# Side-chain choices in a minibinder against a DUF3168 protein

The target is a DUF3168 domain-containing protein from Hyphomicrobiales.

Target sequence: MAQKAVIDAVADRLAAYWTLCPVWEANTVTQPPADGSGYLEIQYPVTNSQQISIGAPGQNWLRDEGVIRAVFHIESGTGLSVASTWSDTFAALFRLKQFDGVQTWAPSSPAVDDDNDNGNYFVVSVAVPYWFDYLG

Starting binder sequence: SNGLLRSEQIERDQVNMARIMLSFVRDYRRNGNPDERLSDRDYDRMWDDAVRRTGGRVPMSKREFKEAMRFLVESQREEMLERARRQ

All structures and binding effects described here are predicted by computation; none is measured experimentally.

## Helix 1 and its neighbors against the target's strands

The first candidate, Q14M + R26E in helix 1, is expected to be a much weaker binder than the parent sequence, here the starting design. In the parent, Q14 hydrogen-bonds to target R69 and S125, and R26 forms a salt bridge with target E65. The candidate cannot be placed reliably on the target. Methionine lacks glutamine's amide and E26 would face another acid, so either mutation could be responsible.

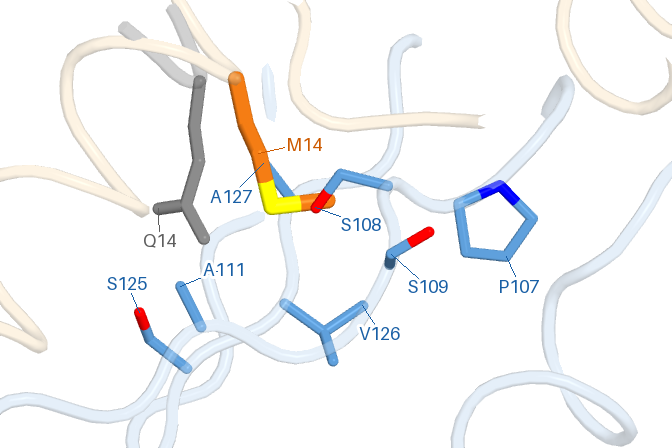
Q14M, overlaid on the parent's pose near target S108, S125 and A127, with the old side chain gray, the new one orange and target residues blue. Dashes in these pictures mark polar contacts in a single prediction; the text counts only contacts that most of the models share.

M60L + E79L is computed to be strongly unfavorable. Binder loop residue M60 only grazes target P107, S108 and S109, while E79 in helix 3 has no consistent partner. No dependable complex emerges, and these sparse contacts do not explain why.

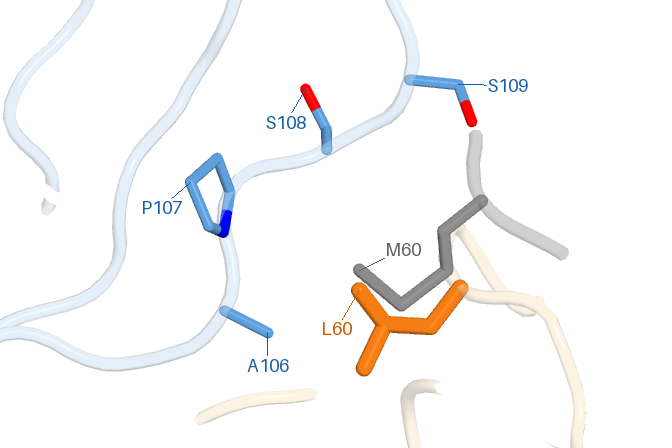
M60L beside the target stretch from A106 to S109.

With A18F + Q76W, a much weaker binder is expected. A18 in helix 1 rests against target P129, and Q76 in helix 3 against target W131. The candidate's binding mode is uncertain. One or both aromatic rings may be too large for the space available.

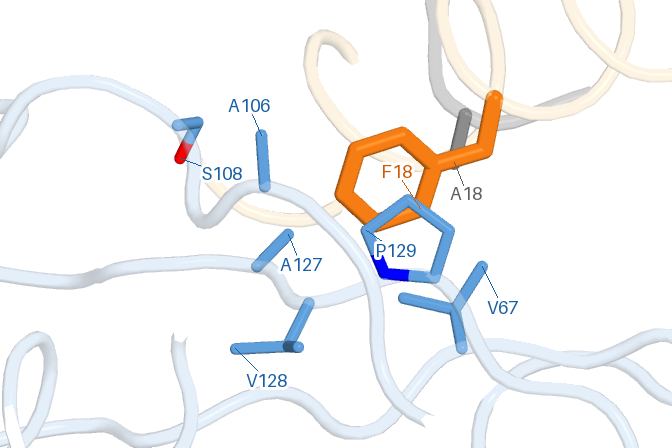
A18F, overlaid on the parent's pose near target V67, A127 and P129.

R19M + R29E, both in helix 1, is computed to be strongly favorable and becomes the parent sequence. R19 lies against target V46, and M19 extends that contact to E65, G66 and V67, as suits a flexible, nonpolar side chain settling across strands. R29 sits near the like charge of target R63, whereas E29 forms a salt bridge with it.

Binder V25 also gains contact with target W105, and binder R26 fits more closely against target E65, while binder P59 loses its contact with target S108 and its backbone hydrogen bond to S109. Better packing and relief of repulsion may both contribute, but their shares cannot be separated.

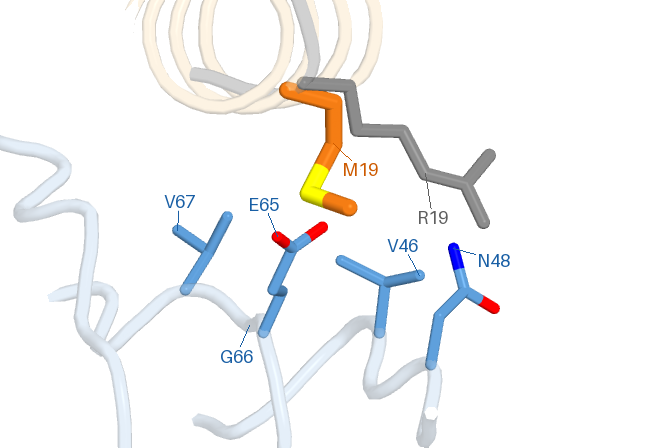
R19M among target V46, N48, E65, G66 and V67.

On this new parent, Q14L + L72Y is expected to give a much weaker binder. L14 touches target A111 but gives up glutamine's hydrogen bonds to R69 and S125 and its contact with A127. In helix 3, Y72 keeps leucine's contact with target W105 and adds A106, including a backbone hydrogen bond. Binder V15 gains target V67, and binder I10 loses target D113. The additions apparently cannot compensate for the lost polar network, although the tyrosine may carry its own cost.

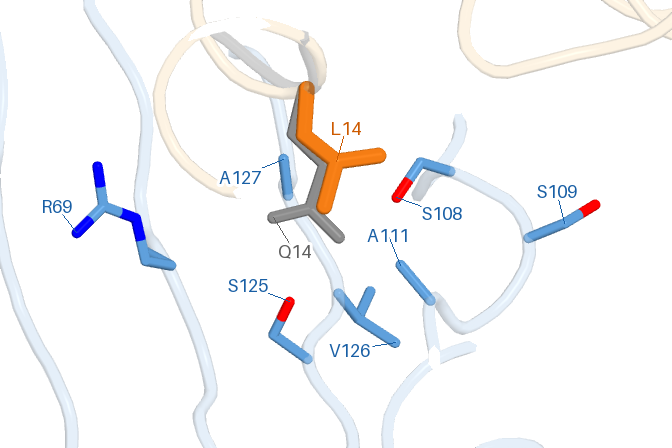
Q14L with target R69, A111, S125 and A127.

The pair V15F + P59L is computed to be highly unfavorable. V15 in helix 1 nestles against target P45 and V46, while binder loop residue P59 has no lasting contact in this parent. The candidate yields no trustworthy bound structure. Phenylalanine may crowd the valine site, or removing proline may loosen the loop.

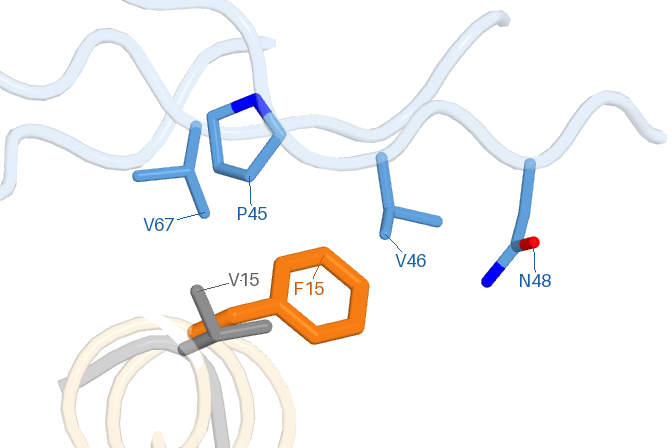
V15F near target P45, V46, N48 and V67.

## Around target R63, R95 and R69

E29I + F71D leaves predicted binding about the same, and the parent sequence stays. I29 trades the salt bridge to target R63 for contact with W131. In helix 3, F71 lies against target R95 and L96; D71 keeps L96 and forms a salt bridge with R95. Binder V25 and R26 lose their packing against target W105 and E65, respectively. A gain at one site may offset a loss at the other.

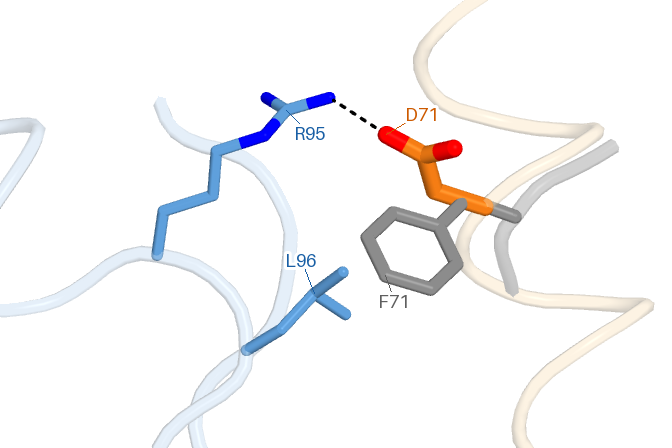
F71D next to target R95 and L96.

Q14E alone is expected to make a weaker binder. E14 forms a salt bridge with target R69 and retains a hydrogen bond to S125 and contact with A127, but the bond to the S125 backbone disappears. Glutamine can both donate and accept hydrogen bonds, whereas charged glutamate only accepts. That donor seems to be worth more here than an added charge pair.

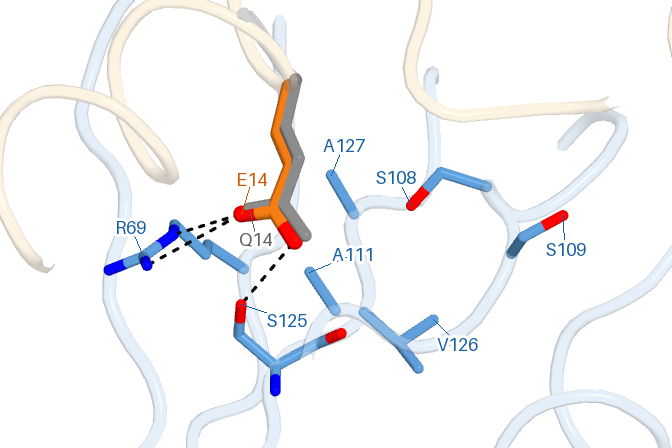
Q14E among target R69, S108, S125 and A127.

## The flanks near target D115 and Q103

L5S + E79R is computed to be favorable, and both mutations join the parent sequence. Neither original residue engages the target consistently. S5, in the binder's N-terminal loop, now brushes target D115, and R79 in helix 3 hydrogen-bonds to target Q103. The long arginine donor offers the more visible explanation, but replacing an apparently exposed leucine may also help.

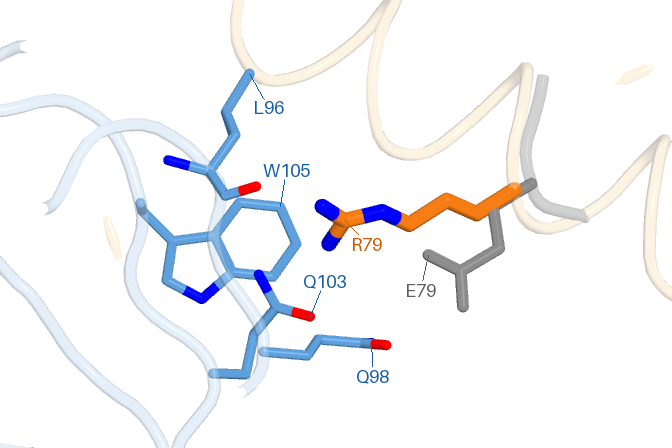
E79R near target L96, Q98, Q103 and W105, with the earlier binder overlaid on the new pose.

A weaker binder is expected from S5D + I10L. D5 brings a negative charge close to target D115. In helix 1, L10 keeps isoleucine's contact with target D113 and adds A111, while binder Q14 loses contact with target A127. Repulsion from the acidic loop is a plausible cause, as is a changed fit around position 10.

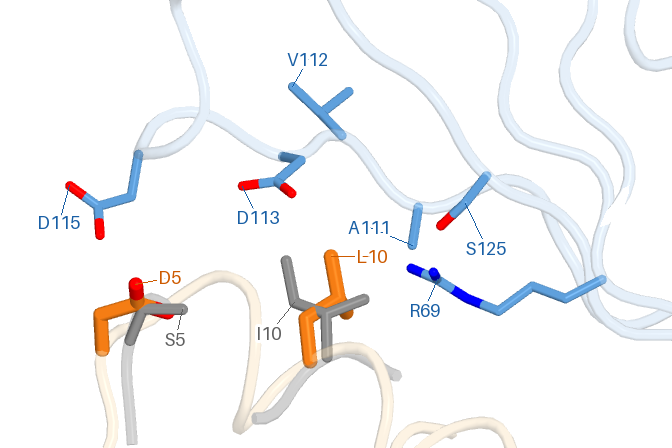
I10L and S5D with target A111, V112, D113 and D115.

S5I + R79Q is computed to be unfavorable. I5 loses serine's light touch on target D115, but Q79 still hydrogen-bonds to target Q103, so the contacts explain little. Arginine's charge or reach may matter, or a nonpolar residue may be poorly suited to position 5.

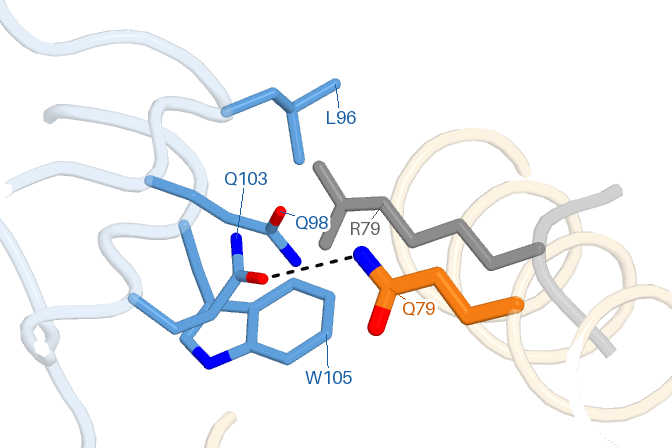
R79Q beside target L96, Q98, Q103 and W105.

## Helix 1 along target E65, R69 and I52

The candidate R26L + R79Y is expected to be a far weaker binder. R26 lies against target Q50 and forms a salt bridge with E65, whereas L26 only skims these residues and nearby R63 and W131. Y79 loses the hydrogen bond to target Q103 and scarcely reaches Q98. Each mutation removes a polar interaction and a positive charge, so both may contribute.

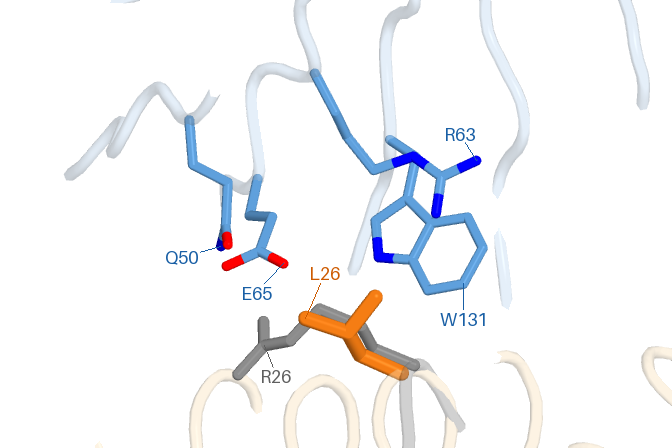
R26L with target Q50, R63, E65 and W131.

The single helix 1 mutation E11F is computed to be strongly unfavorable. E11 lies along target R69 and forms a salt bridge with it. F11 still touches R69 and adds target P45, but cannot pair with the charge. Binder Q14 gains a hydrogen bond to target S108, and binder I10 loses target D113. Added nonpolar contact appears to be a poor substitute for this salt bridge.

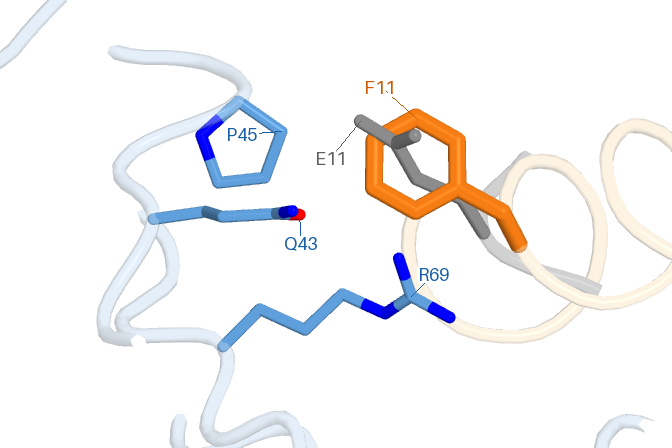
E11F near target Q43, P45 and R69.

For S5G + R30W, the computed effect is roughly neutral, and neither mutation is kept. G5 loses the marginal contact with target D115. In helix 1, R30 grazes target Q50, Q51 and I52, and W30 grazes only I52. Such peripheral contacts probably contribute little.

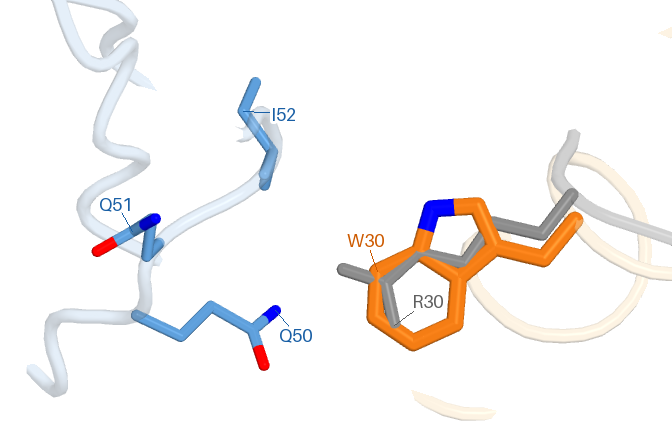
R30W beside target Q50, Q51 and I52.

M19G + R26M is expected to produce a much weaker binder. G19 abandons methionine's contacts with target V46, E65, G66 and V67, and glycine also tends to destabilize helices. M26 touches target R63 instead of pairing with E65, and binder Q76 loses contact with target W105. Lost packing, lost charge pairing and a less stable helix could all play a part.

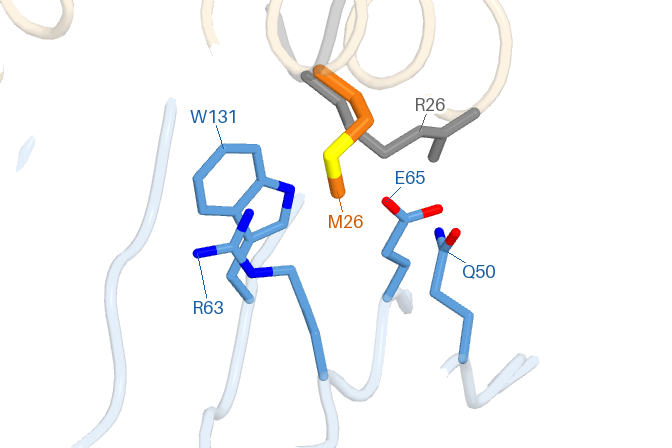
R26M among target Q50, R63, E65 and W131.

## Helix 3 against target R95 and L96

F71E is computed to be favorable and is carried forward. In this parent, F71 rests on target L96. E71 preserves that contact and adds a salt bridge with target R95. Because the mutation stands alone, the gain belongs to it, probably because glutamate's methylene groups cover the leucine while its carboxylate meets the arginine. This also fits the idea that F71D offsets a cost of E29I in their shared candidate.

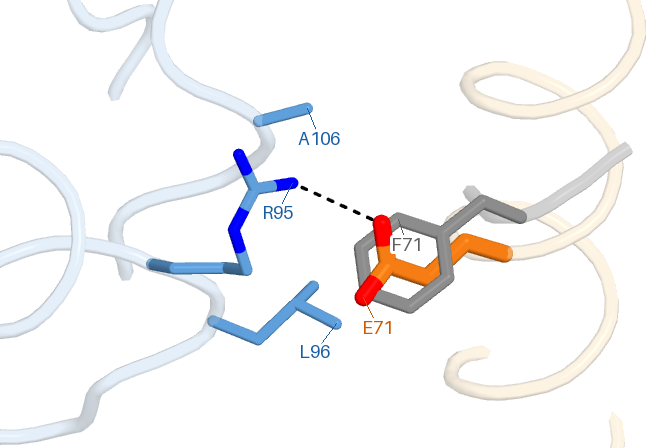
F71E with target R95, L96 and A106.

## The interface as a whole

The best-ranked design carries L5S + R19M + R29E + F71E + E79R. It is expected to be a much stronger binder than the starting design, and its interface is predicted with confidence.

Final binder sequence: SNGLSRSEQIERDQVNMAMIMLSFVRDYERNGNPDERLSDRDYDRMWDDAVRRTGGRVPMSKREFKEAMRELVESQRERMLERARRQ

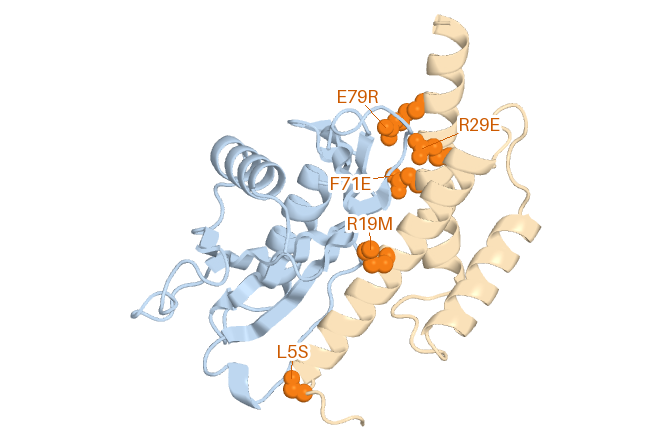
The whole final complex, with the target pale blue, the binder pale orange and side chains that differ from the start as orange spheres.

The predictions favor a helix 1 that lays small and medium nonpolar side chains across the target's strands: V15 against target P45 and V46, A18 against P129, and M19 across V46 and E65 to V67. Binder L22, V25 and L72 extend this surface around target W105.

Around that core, they favor matched polar partners. The clearest evidence, from single mutations, supports glutamate at binder position 11 for target R69, glutamine at 14 for target R69 and S125, and glutamate at 71 for target R95. Paired mutations give less direct support to binder R26 facing target E65, E29 facing R63, and R79 facing Q103. Binder positions 5 and 30 allow some variation, with serine or glycine acceptable at 5.

The predictions argue against placing like charges near target R63, E65 or D115, and against exchanging the polar groups at binder positions 11, 14 and 26 for hydrophobic ones. Aromatic rings at 15, 18, 72 or 76 and glycine at 19 also look risky, although each appears only alongside another mutation.